The starting design is an antibody Fv that sits against a methionine--tRNA ligase from Planctomycetota, of which the sequence here may be a single domain.

Target sequence: MSETTEVIQFEDFLKVKMRVGKVLEAHDHPNADKLIVLKVDLGNEQRQICAGLRGHYQADALVGRNIVVVTNLAPRMMRGQESNGMLLAASTADHTRVILLSPESDIPPGSPVS

Starting design: VH: DVQLQESGPSLVKPSQTLSLTCSVTGDSVENMQWSWIRKFPGNRLEYMGYVTNWGTTRYNPSLKSRISITRDTSKNQYYLDLNSVTTEDTATYYCANLNGDYWGQGTLVTVSA VL: DIVLTQSPATLSVTPGNSVSLSCRASQSVEEELHWYQQKSHESPRLLIKFADELHSGIPSRFSGSGSGTDFTLSINSVETEDFGMYFCQQAYSVSKTFGGGTKLEIK

Predicted starting complex, target first:
């Protein structure tokens, strides 16, 4: 990967809205071998999110975890499952390790992230 | 074996609400995501909207103020309500699961005075 | 809305010949493009899902290709049972849309 990274202004960063979400339910995506389908509590609403965690996490082990969710992406479909938001994860360049980003301590679902 | 069947009126007067039922057999209505599609004279298909397995709805923007899709898990049915119909709503209406594996047979609804 | 443009509108073919039907999207839909057949007085029938995956029970003379904005449905050696309407549908957006259809008819 070769790309030039542009410097953004603080106002650009503020356009991205992030909240803590709590995973209520999780299951492997029926039609995509790298995705897990999550039901996520964001405090004032619940959403379905598809995330590339399969093979790195067991779906049932995600239930009850806090995650960081970008909440203002346009919803789309991923192989027949709606995805309304994006969770954040760190990964190695070769994608052999994918690790969720999460608050260090418990905090209410829907708490803003900045 | 999932099967879908539409039911409802074949004739509706302008300005009334078109109400259709899709009866689902072979699985619980809460286990899949369900949609309504219609086919106009002239073979144009329009996706009307869907309801998810937790009850969230998504509607075609051209219909958003007039359409409602709901479900009743105790009856294993889901529904279409289309308000304020005109003759331009004359079409064959289909229920289907979101992924298009299963379709009802379709029901022709004519909107006429 | 994502607009799908199908061409040609009508395709006349002699049984035994092969055909290709085009679907073009107004923006990328990745591989989230499906093909349906609809014969007179029947419900739509899913043929190809996710651009190139043959649906269960569909004859292997049907195939799909493409990604992004340009997609093709191919029918090798058209049979008389294949005549009818063919629609593409994008399932990338929550606001799903169909193309205008291609009528496949006997020449």
């Amino acid at each position: 990967m070769s790309e030039t990274t542009e410097v953004i202004q603080f106002e650009d960063f503020l356009k991205v809205k992030m909240r803590v979400g709590k995973v209520l339910e999780a299951h492997d995506h029926p039609n995509a071998d790298k995705l897990i389908v999550l039901k996520v509590d964001l405090g004032n609403e619940q959403r379905q999110i598809c995330a590339g965690l399969r093979g790195h996490y067991q779906a049932d082990a995600l239930v009850g975890r806090n995650i960081v969710v970008v909440t203002n992406l346009a919803p789309r479909m991923m192989r027949g499952q709606e995805s309304n938001g994006m969770l954040l994860a760190a990964s190695t360049a070769d994608h052999t390790r994918v690790i969720l980003l999460s608050p260090e301590s418990d905090i209410p679902p829907g708490s803003p992230v900045s | 074996d999932v099967q879908l069947q539409e039911s409802g009126p074949s004739l509706v007067k302008p300005s009334q609400t078109l109400s259709l039922t899709c009866s689902v057999t072979g699985d619980s209505v809460e286990n899949m995501q369900w949609s309504w599609i219609r086919k106009f004279p002239g073979n144009r298909l329009e996706y009307m909207g869907y309801v998810t397995n937790w009850g969230t709805t998504r509607y075609n923007p051209s219909l958003k103020s007039r359409i409602s899709i709901t479900r009743d898990t105790s009856k294993n049915q889901y529904y279409l309500d289309l308000n304020s119909v005109t003759t331009e709503d004359t079409a064959t209406y289909y229920c289907a699961n979101l992924n298009g594996d299963y379709w009802g047979q379709g029901t022709l609804v004519t909107v006429s005075a | 809305d994502i607009v799908l443009t199908q061409s040609p509108a009508t395709l006349s073919v002699t049984p035994g010949n092969s055909v290709s039907l085009s679907c073009r999207a107004s923006q990328s839909v990745e591989e989230e493009l499906h093909w349906y057949q609809q014969k007179s007085h029947e419900s739509p029938r899913l043929l190809i899902k996710f651009a190139d995956e043959l649906h269960s029970g569909i004859p292997s003379r049907f195939s799909g290709s493409g990604s992004g904005t340009d997609f093709t449905l191919s029918i090798n050696s058209v049979e008389t049972e294949d005549f009818g309407m063919y629609f593409c549908q994008q399932a990338y957006s929550v606001s799903k849309t169909f193309g205008g259809g291609t009528k496949l008819e006997i020449k």

Residues are numbered sequentially along each chain, and binder residues are marked VH or VL. Every structure and outcome here comes from computation, and none is measured.

The modelled interface centres on the target stretch from P75 to E82. VL E30 and E32 form salt bridges with target R76, while VL E31 and E53 pair with target R79, against which VL F50 rests. VL Y92 and V94 and VH L98 gather around target M77. VH Y50 and R58 engage target E82, VH Q33 hydrogen-bonds to the backbone of target G80, and VH W54 lies against target K39. This design is the first running best.

Step 1 combines VH R58I with VL Y92H, which makes predicted binding far worse. In the starting design, VH R58 lies against target P75 and forms a salt bridge with target E82. VL Y92 rests on target R76 and shares a backbone hydrogen bond with target M77. Isoleucine cannot supply the charge, and histidine offers a smaller, more polar ring. The variant has no reliable modelled placement, however, and this step cannot divide the blame.

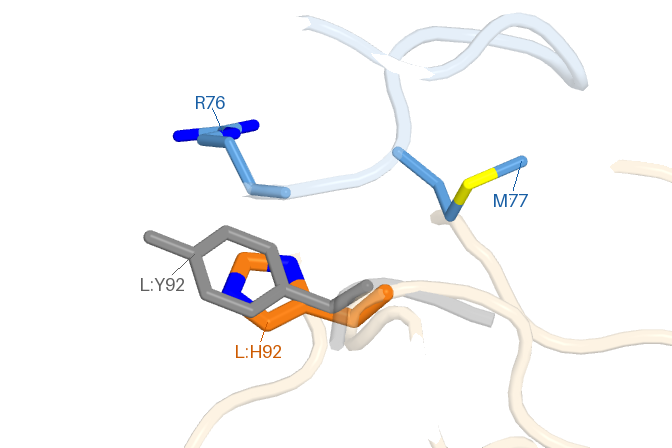
VL Y92H is shown beside target R76 and M77, with the old side chain gray, the new one orange and target residues blue. The close-ups each come from a single predicted structure, whose polar contacts are dashed; the text counts only contacts that most of the models share.

Step 2 tries VH R58K, and one would expect this variant to bind far more weakly than the running best. Lysine keeps the positive charge, yet no dependable complex emerges. Charge alone therefore seems insufficient: arginine's longer reach and flat guanidinium group may be what let it meet target E82 while lying against target P75.

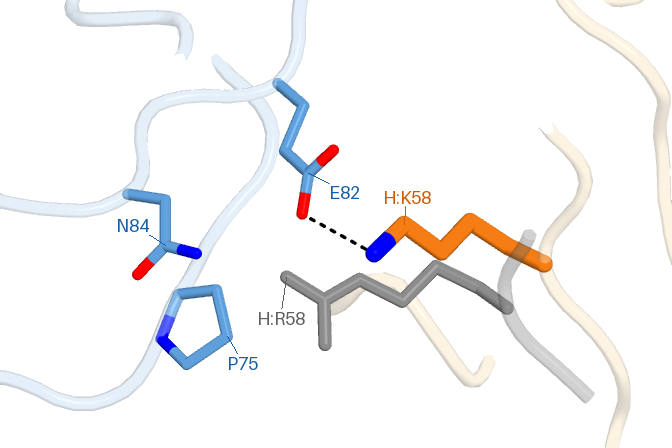
VH R58K is shown with target P75, E82 and N84.

In step 3, given VL Y92V, the binder is predicted to bind far worse. Its position on the target becomes uncertain. Valine could in principle keep the backbone hydrogen bond to target M77, so the likelier cost is the broad ring that covers target R76, although a branched side chain might also distort the loop.

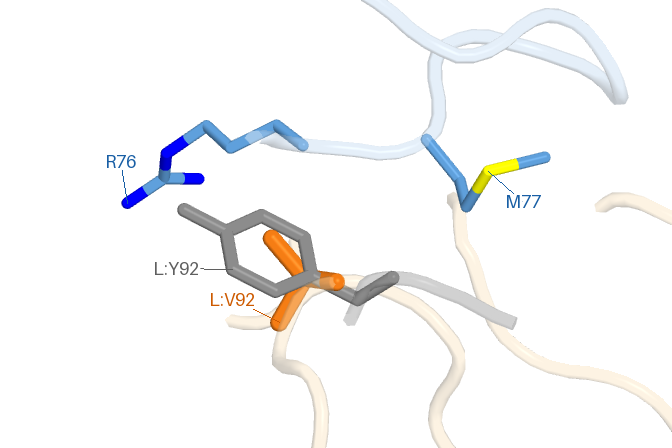
VL Y92V is shown with target R76 and M77.

Step 4 introduces VH N99H in CDR-H3, which worsens predicted binding. The asparagine only grazes target N31 and G80, and the histidine variant cannot be placed with confidence. A lightly touching residue need not have spare room around it, and the bulkier ring may crowd this spot.

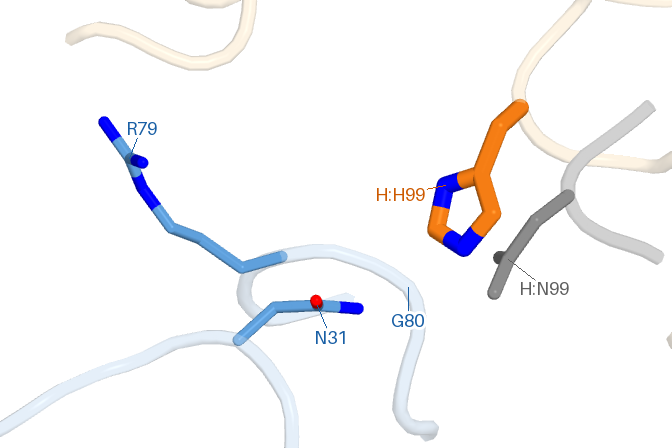
VH N99H is shown with target N31, R79 and G80.

Step 5 makes VH Y50W in CDR-H2, and one would expect binding about as tight as that of the running best. The tyrosine's hydrogen bond to target E82 gives way to tryptophan packing against target M77. Meanwhile, VH R58 loses touch with target P75, and VL V94 with target R76. Gains and losses plausibly cancel, and the tyrosine stays.

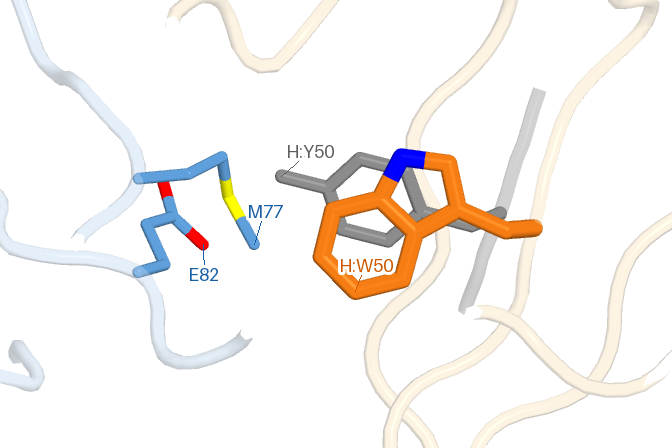
VH Y50W is shown with target M77 and E82.

In step 6, given VH Y50W together with VL V94W, the binder is expected to bind worse. VL V94, in CDR-L3, nestles among target P75, R76, M77 and E82, whereas the variant yields no trustworthy arrangement. Since VH Y50W alone is about neutral, suspicion falls on VL V94W, which may be too bulky either by itself or alongside the other new tryptophan.

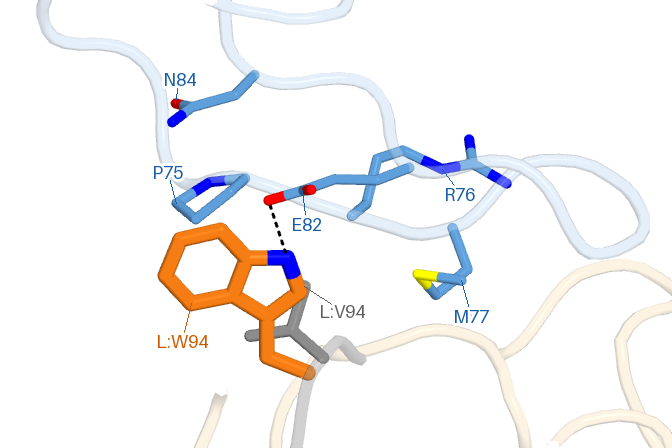
VL V94W is shown with target P75, R76, M77, E82 and N84.

Step 7 pairs VL E31A with VL A91I, making predicted binding far worse. The first removes the carboxylate that pairs with target R79, and the second enlarges a residue that just brushes target M77. Lost attraction, crowding or both could be responsible, but there is no reliable structure to tell them apart.

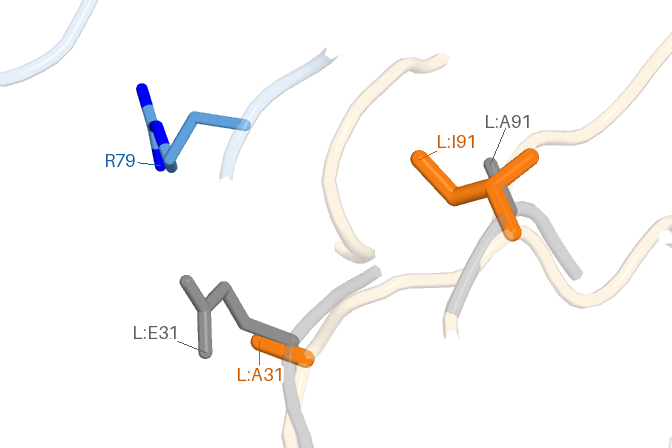
VL A91I and VL E31A are shown with target R79.

Step 8 combines VH D101E with VL V94P, and one would expect tighter binding than with the running best. VH position 101 has no stable target contact before or after. The proline keeps the valine's contact with target P75 but gives up those with target R76, M77 and E82, so contacts do not explain the gain. Proline may stiffen CDR-L3, or glutamate may adjust CDR-H3. Neither can be credited alone, and both are carried forward.

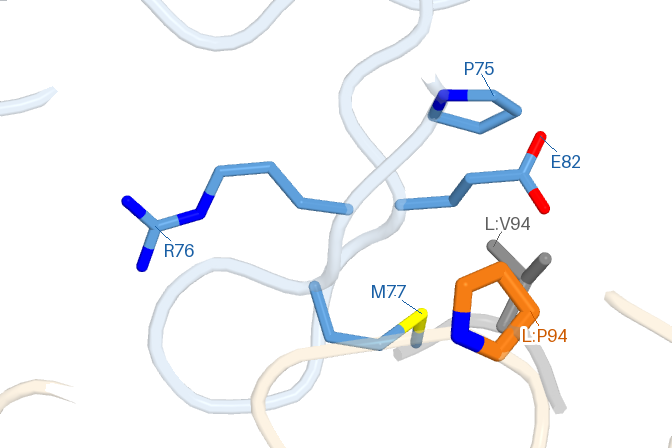
VL V94P is shown with target P75, R76, M77 and E82.

In step 9, given VH W54Y and VL E53A, the binder is predicted to bind worse than the new running best. Tyrosine still lies against target K39 and Q48, as the tryptophan does, but alanine abandons the salt bridge to target R79. VH L98 also loses contact with target G80. The missing charge pair is the most visible explanation, though the smaller ring may contribute. Neither substitution is kept.

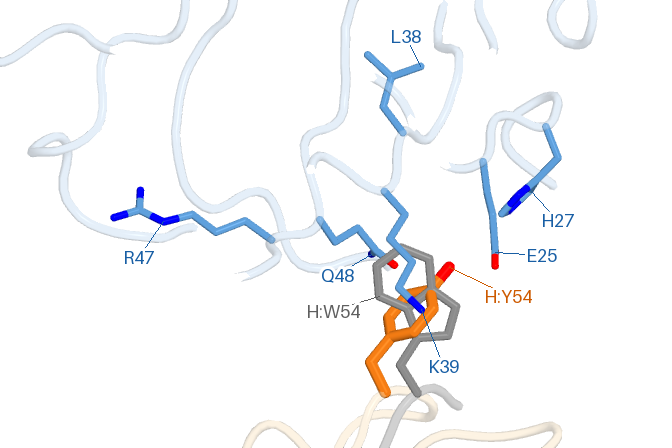
VH W54Y is shown with target E25, H27, L38, K39, R47 and Q48.

Step 10 introduces VL K96M in CDR-L3, which improves predicted binding. The lysine makes no lasting target contact, whereas methionine settles against target M77, and VL P94 gains contact with target R76. A flexible, nonpolar side chain probably suits the target's methionine better than a charged one, which is costly to shield from water. The substitution joins the running best.

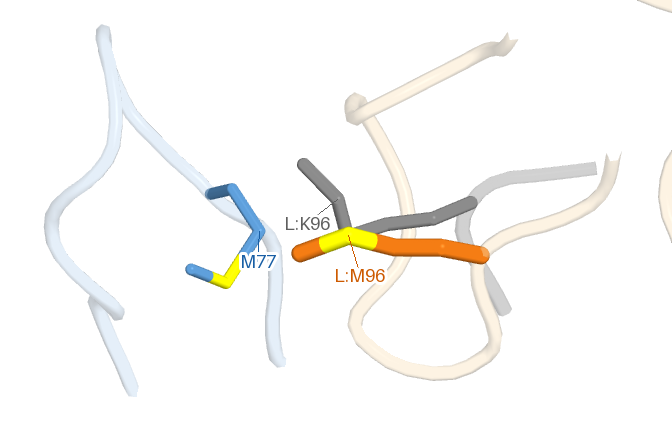
VL K96M is shown with target M77.

Step 11 tries VH E30K in CDR-H1, and one would expect the variant to bind about as tightly as the running best. Neither side chain holds a contact with the target, which probably explains why even a charge reversal matters so little. The glutamate stays.

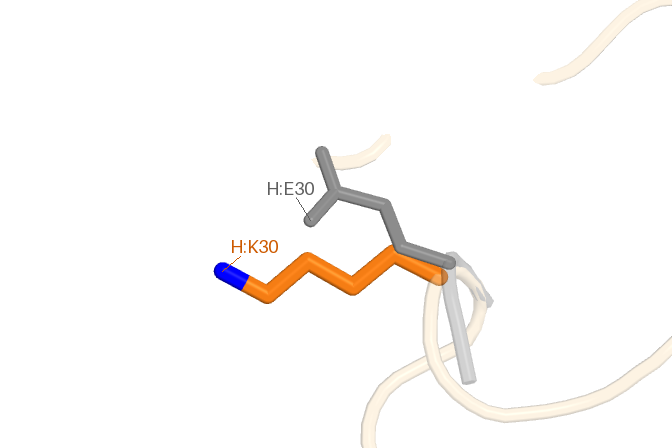
VH E30K is shown, with no target residue close enough to draw.

In step 12, given VL F50L in CDR-L2, the binder is expected to bind worse. Both residues touch target R79, so the difference may lie in the quality of that contact. A flat aromatic ring can stack against arginine and attract its positive charge, which leucine cannot do. Phenylalanine is retained.

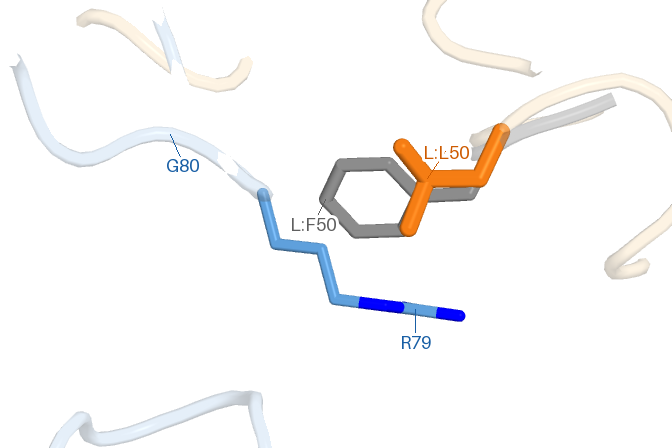
VL F50L is shown with target R79 and G80.

Step 13 makes VL S95H, which leaves predicted binding about the same. Although this position lies between VL P94 and M96, which both touch the target, neither serine nor histidine engages it steadily. Neighbours in a loop often point in different directions. The serine stays.

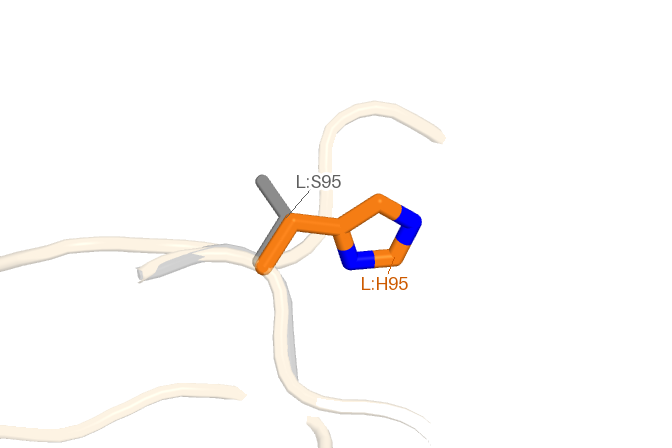
VL S95H is shown, with no target residue near enough to include.

Step 14 combines VH W34L in CDR-H1 with VH T57I in CDR-H2, and one would expect tighter binding than with the running best. Neither position has a persistent target contact before or after, so direct contacts offer no explanation. They adjoin VH Q33 and R58, respectively, and might alter how those residues are presented. Both substitutions are carried forward, their separate contributions unknown.

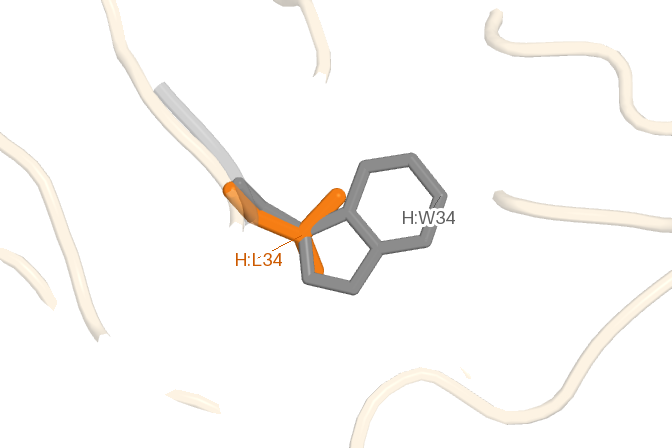
VH W34L is shown, with no target residue close enough to draw.

In step 15, given VH R58Q, the binder is predicted to bind worse. In the running best, the arginine both lies against target E82 and forms a salt bridge with it. Glutamine keeps only a hydrogen bond, and a neutral amide is probably a weaker partner for that carboxylate. The arginine stays.

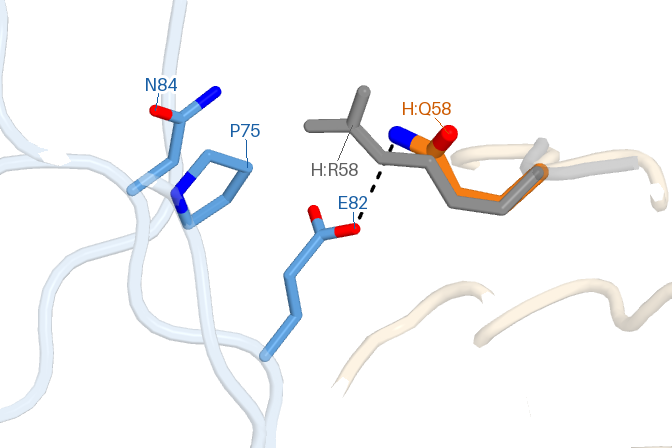
VH R58Q is shown with target P75, E82 and N84.

The overall best design carries VH W34L, T57I and D101E with VL V94P and K96M. Its interface is modelled with confidence, and it is predicted to bind far better than the starting design.

Final design: VH: DVQLQESGPSLVKPSQTLSLTCSVTGDSVENMQLSWIRKFPGNRLEYMGYVTNWGTIRYNPSLKSRISITRDTSKNQYYLDLNSVTTEDTATYYCANLNGEYWGQGTLVTVSA VL: DIVLTQSPATLSVTPGNSVSLSCRASQSVEEELHWYQQKSHESPRLLIKFADELHSGIPSRFSGSGSGTDFTLSINSVETEDFGMYFCQQAYSPSMTFGGGTKLEIK

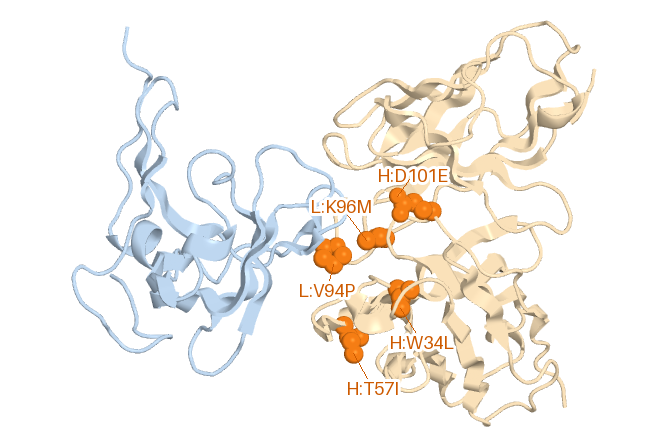
The final complex is shown with the target pale blue, the binder pale orange and the side chains that differ from the start as orange spheres.

For this target, the predictions favor acidic and aromatic side chains around target R76 and R79. VL E30, E32 and E53 supply the salt bridges, with VL E32 also reaching the backbone of target R79, and VL Y92 and F50 supply the rings. The starting salt bridge from VL E31 is absent in the final model. Opposite target E82, the predictions favor arginine at VH 58 over lysine or glutamine, accompanied by a hydrogen bond from VH Y50.

Around target M77 they favor nonpolar surface, provided by VL M96, VH L98 and the ring of VH Y50, with a compact residue such as proline at VL 94 beside target P75. VH Q33 holds the backbone of target G80, and the large ring of VH W54 covers the target strands around E25, K39 and Q48, though neither position is tested alone.

The predictions argue against replacing VH R58 or trading the aromatic rings at VL 50 and 92 for aliphatic side chains. They also disfavor histidine at VH 99 and, on the less certain evidence of paired substitutions, added bulk at VL 91 or 94 and loss of the acids near target R79. Changes at VH 30 and VL 95 make little predicted difference, but positions that do not touch the target can still matter, as VH W34L and T57I together suggest.